Substitutions in an antibody Fv against a TumE family protein

The target is a bacterial toxin-antitoxin system TumE family protein: MLILKLLSDADFIVSYEVHDYRQWDRGFYYNIRIVFIDSSMLIAREYIDEPQRDYSFHWQNSDNKLLKRWDNAPHYRELMTFPYHMHMESWVIESMVVSLEDVLTQIEGILKDKKS

The starting Fv, numbered sequentially along its heavy (HC) and light (LC) chains, is: VH: QVQLPESGPRLVKPSETLSLTCSVSGESISSRDYLWTWIRQHPGKGLEWIGNINGRGFKLYSPSLKTRLTISIDTSKNQFYLRLNSATAADTAVYYCARLDISPEGYIKQLGGLDVWGQGTTVTVSS VL: DIVMTQSPLSLPVTPGEPASISCRSSQSLSESNINSSLDWYLQKPGQSPQLLIYLISNRYSGVPDRFSGSGSGTYFTLKISRVEAEDVGVYYCMQLSLVSYTFGQGTKVEIK

Backbone model:
């Protein structure tokens, strides 16, 4: 789905800010911050260089405290020992394929349940 | 027939706030198919995008203007607004409102264009 | 920001002859990237801009078929197969992306 349409249709989104954007012949990259009506924020990163797709969606409250994260790329600069690094990578990659739309649908459900 | 007349003060003093109104007629400003857009044109120069807004207040601002810029909307009046703080002579321009199509017929995943424009209003920032 | 550069900036024409205007972007526009687009606009003397072409090559409703758009990557072209007197004015390309919308400098088309 078109990202601009997706964000503009969502009644629980206030705004977004682009931190980085690149585009090329086989794909594009974005790093955007999406602000929600409760002042929480999603840091959304997606890298597409066909057929490769990597993503990281990091949802945090107004105090920068993690609420939930969805990604398919390992973020372990501190894994220095075999085999801990291998276990995390294989499990995470195989179990989930997640779009920005999926993430926003989950956040919408949480925000609207909290209000009711 | 959709129309987008701009209105507001034509002369603004430096350091004051530039404020404009776009009145939309011929359709609802709440439509999910469109973003309502401000564009300006400096004397003898080209076009510059300022920002856009939709019926629920979703906004995107030009990075160069965002620290001074507020765009707002009133769906009960079918109007959207531009406020640009701390005006300078560099803000002298013809200001247009325009409609951006984000759901073109037959292409759910495609951007359309700025398909309806106002007549434009000249704002001069001077002492 | 993506910078759009038009050429030529001034284009004198004779009615009945073809005209061509180019636009280069500082970043490539992939056809698989549905979150970016390129449009063409005409601002006739004393008028507001009007949409001619959206998404590189699609003519907006009511635009004559003598106008055509093409291009890929970083290079895009608007062509007028046979210029008419009402085609005079300033032509702009515009890119749209998630970060911003930017116009080229404009190409002034006038009868010589």
């Amino acid at each position: 789905m078109l990202i601009l349409k997706l964000l503009s249709d969502a009644d629980f989104i206030v705004s977004y800010e682009v931190h980085d954007y690149r585009q090329w012949d086989r794909g594009f990259y974005y790093n955007i911050r999406i602000v929600f009506i409760d002042s929480s924020m999603l840091i959304a990163r997606e890298y597409i260089d066909e057929p490769q797709r990597d993503y990281s969606f990091h949802w945090q409250n107004s105090d920068n405290k993690l609420l939930k994260r969805w990604d398919n790329a390992p973020h372990y600069r501190e894994l220095m020992t075999f085999p801990y690094h291998m276990h995390m990578e294989s499990w995470v990659i195989e179990s989930m394929v997640v779009s920005l739309e999926d993430v926003l649908t989950q956040i919408e459900g949480i925000l609207k349940d909290k209000k009711s | 027939q959709v129309q987008l007349p701009e209105s507001g003060p034509r002369l603004v003093k430096p350091s004051e706030t530039l404020s404009l109104t776009c009145s939309v007629s011929g359709e609802s400003i709440s439509s999910r198919d469109y973003l309502w857009t401000w564009i300006r044109q400096h004397p003898g120069k080209g076009l510059e995008w300022i920002g856009n807004i939709n019926g629920r207040g979703f906004k995107l601002y030009s990075p160069s203007l965002k620290t001074r810029l507020t765009i707002s909307i009133d769906t009960s009046k079918n109007q959207f607004y531009l406020r640009l703080n701390s005006a300078t002579a560099a803000d002298t321009a013809v200001y247009y409102c325009a409609r951006l199509d984000i759901s073109p017929e037959g292409y759910i995943k495609q951007l359309g264009g700025l398909d309806v424009w106002g007549q434009g209003t000249t704002v001069t920032v001077s002492s | 920001d993506i910078v759009m550069t038009q050429s030529p900036l001034s284009l004198p024409v004779t009615p009945g002859e073809p005209a061509s205007i180019s636009c280069r972007s500082s970043q490539s526009l992939s056809e698989s990237n549905i979150n970016s687009s390129l449009d063409w606009y005409l601002q006739k003397p004393g008028q507001s801009p009007q949409l001619l072409i959206y998404l590189i090559s699609n003519r907006y409703s009511g635009v004559p078929d003598r106008f055509s758009g093409s291009g890929s990557g970083t290079y895009f072209t608007l062509k007028i197969s046979r210029v008419e007197a009402e085609d005079v004015g300033v032509y702009y390309c515009m890119q749209l992306s998630l970060v911003s919308y930017t116009f080229g400098q404009g190409t002034k088309v006038e009868i010589k």

All structures and binding outcomes here are predictions from modeled interfaces, not measurements.

Round 1. LC S97G/V99I changes two CDR-L3 residues: S97 grazes target Y21, and V99 rests against target V18 and Y21. Predicted affinity is reduced, and the starting design remains the template. No reliable pose emerges, so contacts cannot explain the loss.

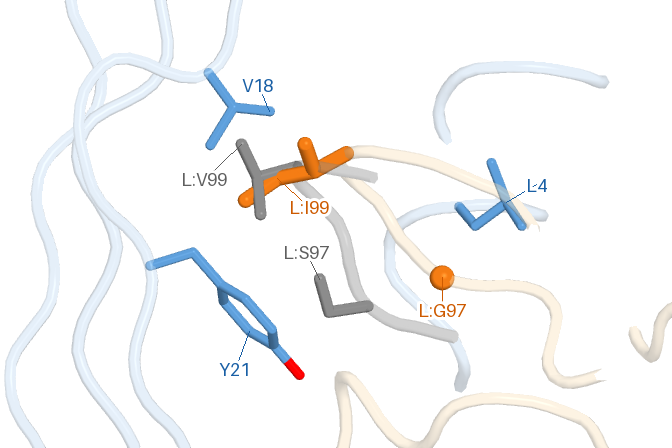
LC S97G/V99I near target L4, V18 and Y21, with old side chains in gray, new ones in orange and target residues in blue. Here and below, any dashes link polar atoms that lie close in one sampled model; the discussion ignores those that don't recur across predictions.

Round 2. LC N33L/I34T alters CDR-L1, where N33 hydrogen-bonds to target Y21 and Q23 and contacts F28, while I34 skims target M1 and L2. Adding the pair is expected to leave binding about the same, and it is not kept. LC L33 lies against target G27 and F28, and LC T34 makes no stable contact. Nonpolar packing may offset the lost hydrogen bonds.

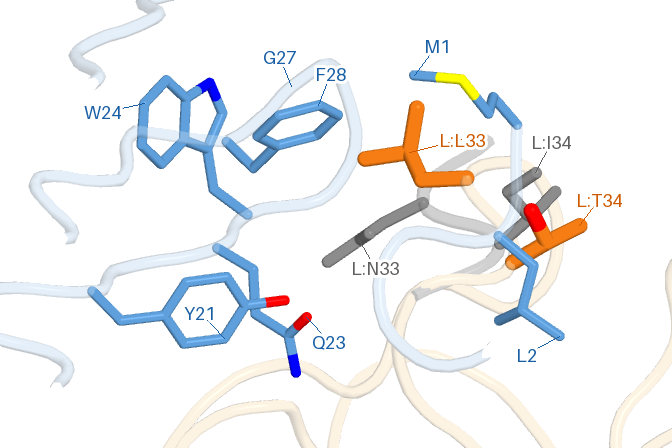
LC N33L/I34T with target M1, L2, Y21, Q23, G27 and F28.

Round 3. LC S36L/V99I replaces a serine at the edge of target Y21 and Q23 and the valine against target V18 and Y21. The modeled interaction is essentially undisturbed, and the template stands. LC I99 keeps the valine's partners, while LC L36 finds no lasting one. Tolerance of V99I here suggests that S97G was the liability in round 1.

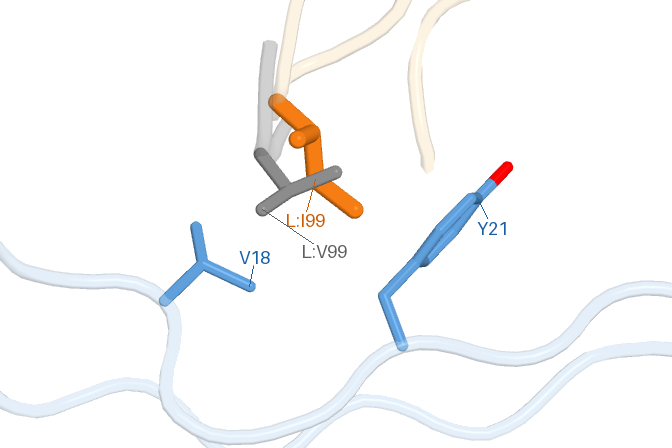
LC V99I with target V18 and Y21.

Round 4. HC S103T accompanies LC S28P. HC S103 brushes target K5, while LC S28 contacts target W24 and hydrogen-bonds to D25 and, through its own backbone, Q23. Given both, the binder is predicted to bind much as before, so neither is retained. HC T103 gains a hydrogen bond to target K5 and LC P28 loses the one to target D25, possibly an even trade.

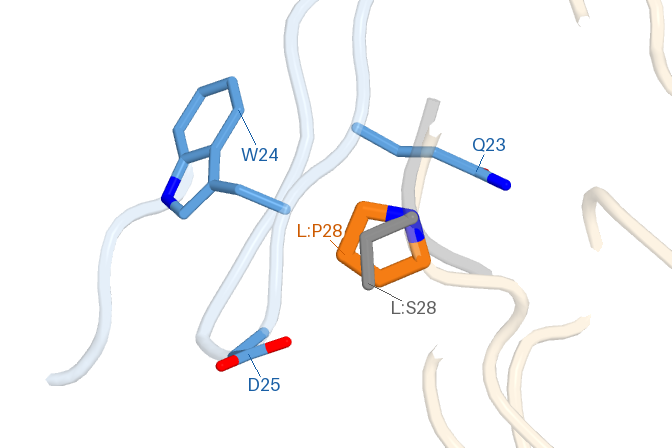
LC S28P with target Q23, W24 and D25.

Round 5. HC R32H is paired with LC S30R. HC R32 hydrogen-bonds to target K5 and the D9 backbone, and LC S30 to the target D25 backbone. Computed affinity is about unchanged, and the template stays. LC R30 adds a salt bridge to target E50 and a bond to Q23, but HC H32 loses target D9. The effects may cancel, or these polar contacts may contribute little.

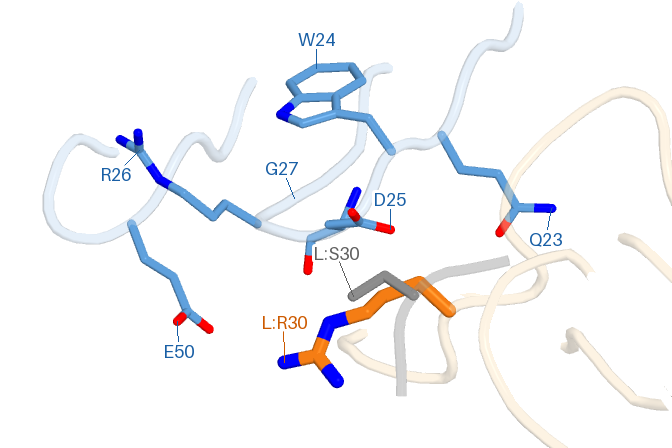
LC S30R with target Q23, D25 and E50.

Round 6. HC L60S and LC N33M replace the leucine against target Y16 and the asparagine bonded to target Y21 and Q23. Adding them is expected to make little difference to binding, and they are set aside. HC S60 scarcely reaches target Y16, and LC M33 has no persistent partner. New packing between LC L98 and target Y16 may compensate.

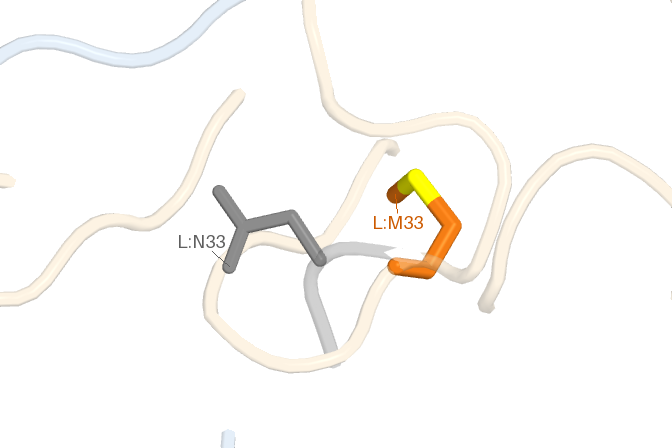
LC N33M, with the old binder overlaid on the new pose and no target residue close enough to draw.

Round 7. LC N33D puts a negative charge on the residue that meets target Y21, Q23 and F28. The predicted interaction is largely undisturbed, and the template keeps asparagine. Aspartate, similar in shape, retains target Y21 and F28. LC Q27 and S28 lose bonds to target Q23 while LC S30 gains bonds nearby, suggesting that the loop simply redistributes its contacts.

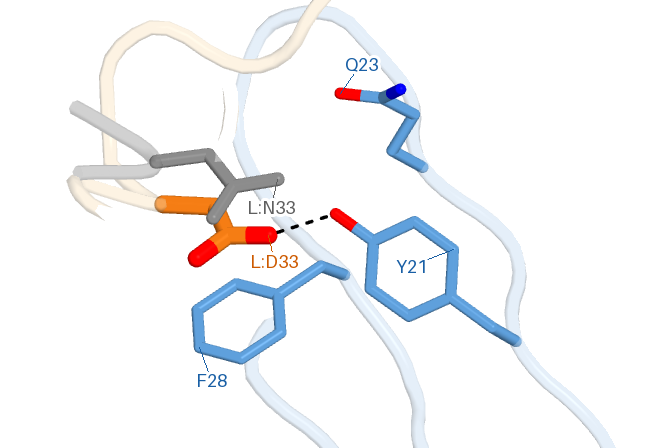
LC N33D with target Y21, Q23 and F28.

Round 8. HC L60N and LC V99G remove hydrophobic side chains, the first from target Y16 and the second from target V18 and Y21. Given these substitutions, the binder is predicted to bind better, and it becomes the template. HC N60 both packs against target Y16 and hydrogen-bonds to it, whereas LC G99 only grazes target V18. HC N54, F58 and I102 gain contacts with target S8, S15 and L4, respectively. An amide may suit the partly polar tyrosine, or glycine may let the Fv settle differently; the effects are not separated.

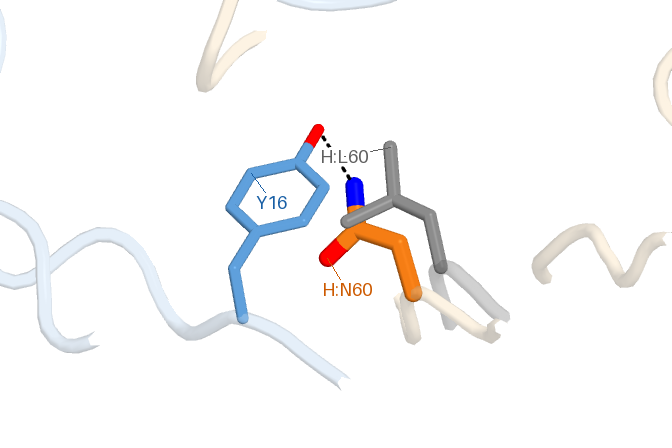
HC L60N with target Y16.

Round 9. HC F58L shrinks a CDR-H2 residue lying across target L7, S8, I13, S15 and Y16. Predicted affinity improves, and the substitution is carried forward. Leucine keeps target L7, S15 and Y16. Target L4 passes from HC L35 and I102 to LC L98, and HC N60 loses its hydrogen bond to target Y16. The smaller hydrophobic side chain probably fits this surface better despite touching less of it.

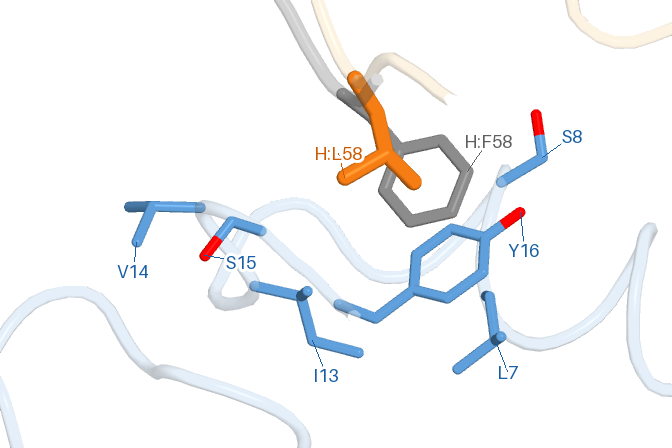
HC F58L with target L7, S8, I13, S15 and Y16.

Round 10. HC I102Y and LC L98F introduce aromatic rings. HC I102 contacts target K5, and LC L98 sits among target I3, L4, Y21, Y30 and I32. Adding the pair is expected to make binding far weaker, and it is dropped. The complex has no dependable pose. Crowding of the hydrophobic patch around LC 98 is plausible, but either ring could be responsible.

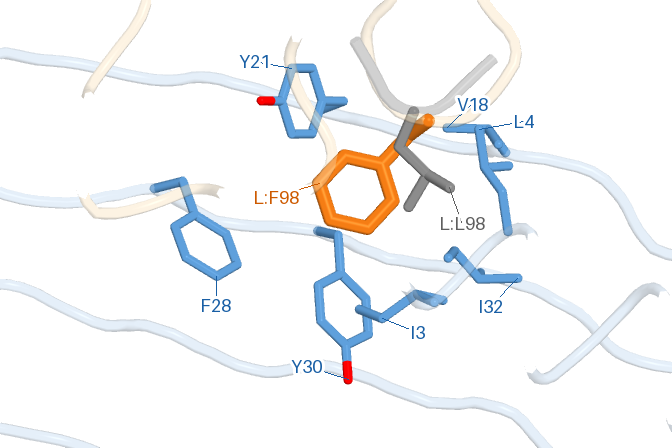
LC L98F with target I3, L4, Y21, Y30 and I32.

Round 11. HC N60F and LC N35F replace asparagines, the first against target Y16 and the second touching target L2 and I3 and bonded to the I3 backbone. The predicted interaction is severely undermined, and the template is unchanged. With no trustworthy pose, the cause is uncertain, although phenylalanine adds bulk and cannot reproduce an amide's hydrogen bond.

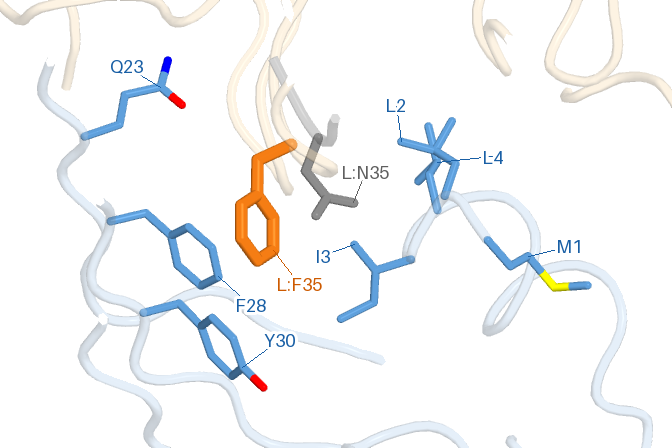
LC N35F with target L2, I3, Q23, F28 and Y30.

Round 12. LC S97N/L98I changes the serine now resting on target Y21 and the leucine among target I3, L4, Y21, Y30 and I32. With this pair, the binder is expected to bind better, and it becomes the template. Both positions keep their partners. LC Q27 gains contacts with target Q23, and LC S28 forms a backbone-to-backbone hydrogen bond with target W24, while LC N33 loses its bond to target Q23. Modest reshaping of CDR-L3 may seat CDR-L1 better, though neither substitution can be credited alone.

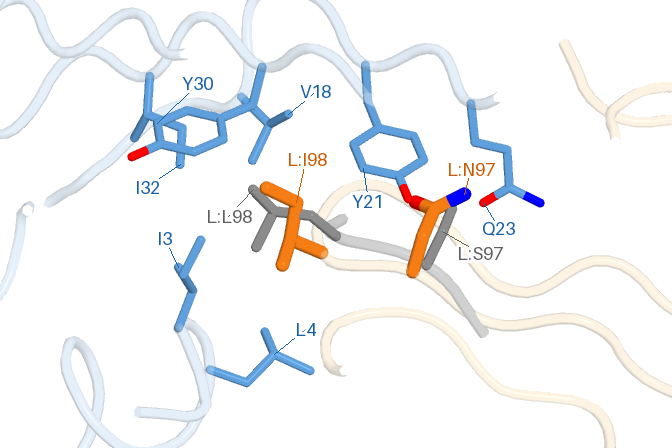
LC S97N/L98I with target I3, L4, Y21, Q23, Y30 and I32.

Round 13. HC K59W and LC S32Y replace a lysine that hardly reaches target Y16 and a serine hydrogen-bonded to target E50. Modeled affinity is reduced, and the template stands. HC W59 only skims target S15 and Y16, and LC Y32 leans on target E50 without the bond. Losing that bond or leaving tryptophan poorly packed may outweigh a new salt bridge between HC D33 and target K5.

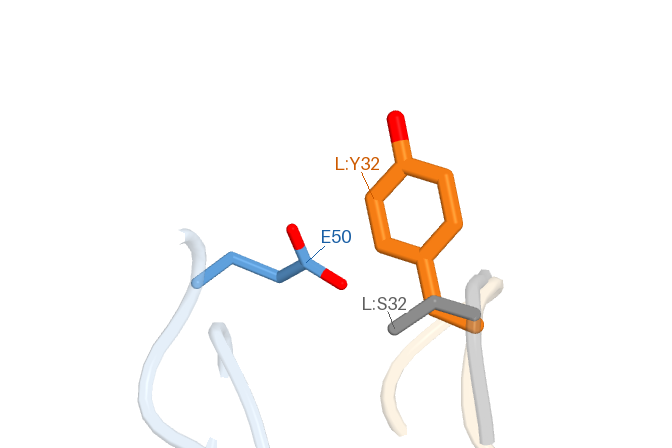
LC S32Y with target E50.

Round 14. LC N35L exchanges the amide bonded to the target I3 backbone for a nonpolar group of similar size. Adding it is predicted to make binding far weaker, and it is not kept. Leucine leaves target I3 for Q23, F28 and Y30, and LC Q27 loses its hydrogen bonds to target Q23. The asparagine probably anchors CDR-L1 in a way that packing cannot replace, which also fits round 11.

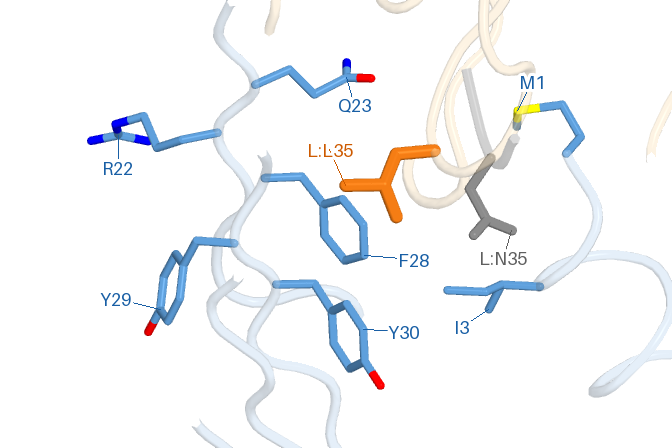
LC N35L with target I3, Q23, F28 and Y30.

Round 15. LC I34Y/N97Y enlarges a residue that brushes target M1 and L2 and another that contacts target Y21. The computed interaction is strongly undermined, and the template is retained. LC Y34 remains peripheral and LC Y97 still meets target Y21, but LC I98 loses that tyrosine, and LC I2 and Q27 lose contacts with target Q23. The added bulk may displace the light chain, despite new hydrogen bonds elsewhere.

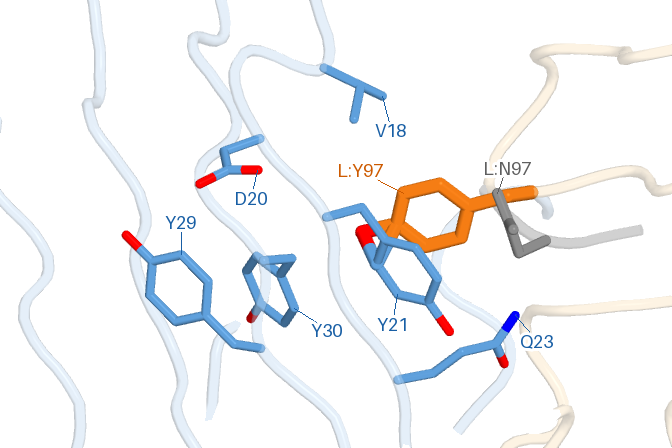
LC N97Y with target V18, Y21, Q23 and Y30.

The best design is the template from round 12, carrying HC F58L/L60N and LC S97N/L98I/V99G. Its interface is modeled with confidence, and it is predicted to bind far better than the start: VH: QVQLPESGPRLVKPSETLSLTCSVSGESISSRDYLWTWIRQHPGKGLEWIGNINGRGLKNYSPSLKTRLTISIDTSKNQFYLRLNSATAADTAVYYCARLDISPEGYIKQLGGLDVWGQGTTVTVSS VL: DIVMTQSPLSLPVTPGEPASISCRSSQSLSESNINSSLDWYLQKPGQSPQLLIYLISNRYSGVPDRFSGSGSGTYFTLKISRVEAEDVGVYYCMQLNIGSYTFGQGTKVEIK

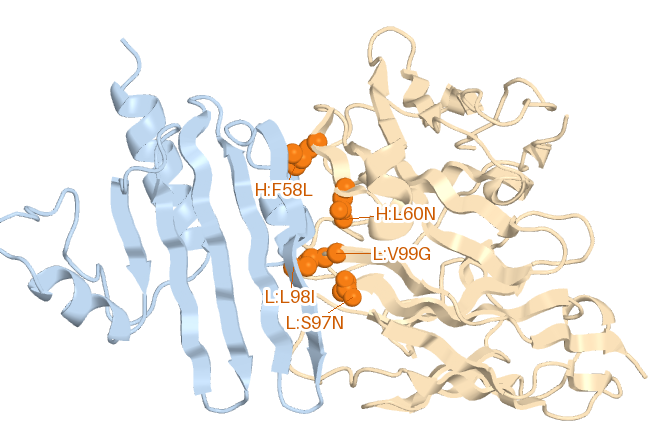
The final complex, with the target in pale blue, the binder in pale orange and side chains that differ from the start as orange spheres.

The predictions favor medium-sized aliphatic side chains on two target surfaces: isoleucine at LC 98 against target I3, L4, Y21, Y30 and I32, and leucine at HC 58 against target L7, S15 and Y16. Compact neighbors accompany them, namely asparagine at HC 60 and LC 97 and glycine at LC 99. Of these, only HC F58L shows its benefit in isolation.

They also favor polar anchors, above all LC N35 on the target I3 backbone and, less certainly, LC S32 on target E50. LC Q27 and S28 hold target Q23 and W24 through backbone hydrogen bonds. HC N54 and R56 bond to the target backbone around S8, and HC R32 and K66 form salt bridges with target D9 and E17, respectively, although the need for these heavy-chain contacts is not established. LC 33 accepts varied side chains.

The changes to avoid are nonpolar replacements at LC 35 and added aromatic bulk at the interface. Every round that introduces aromatic rings lowers predicted affinity, although the rings always come in pairs.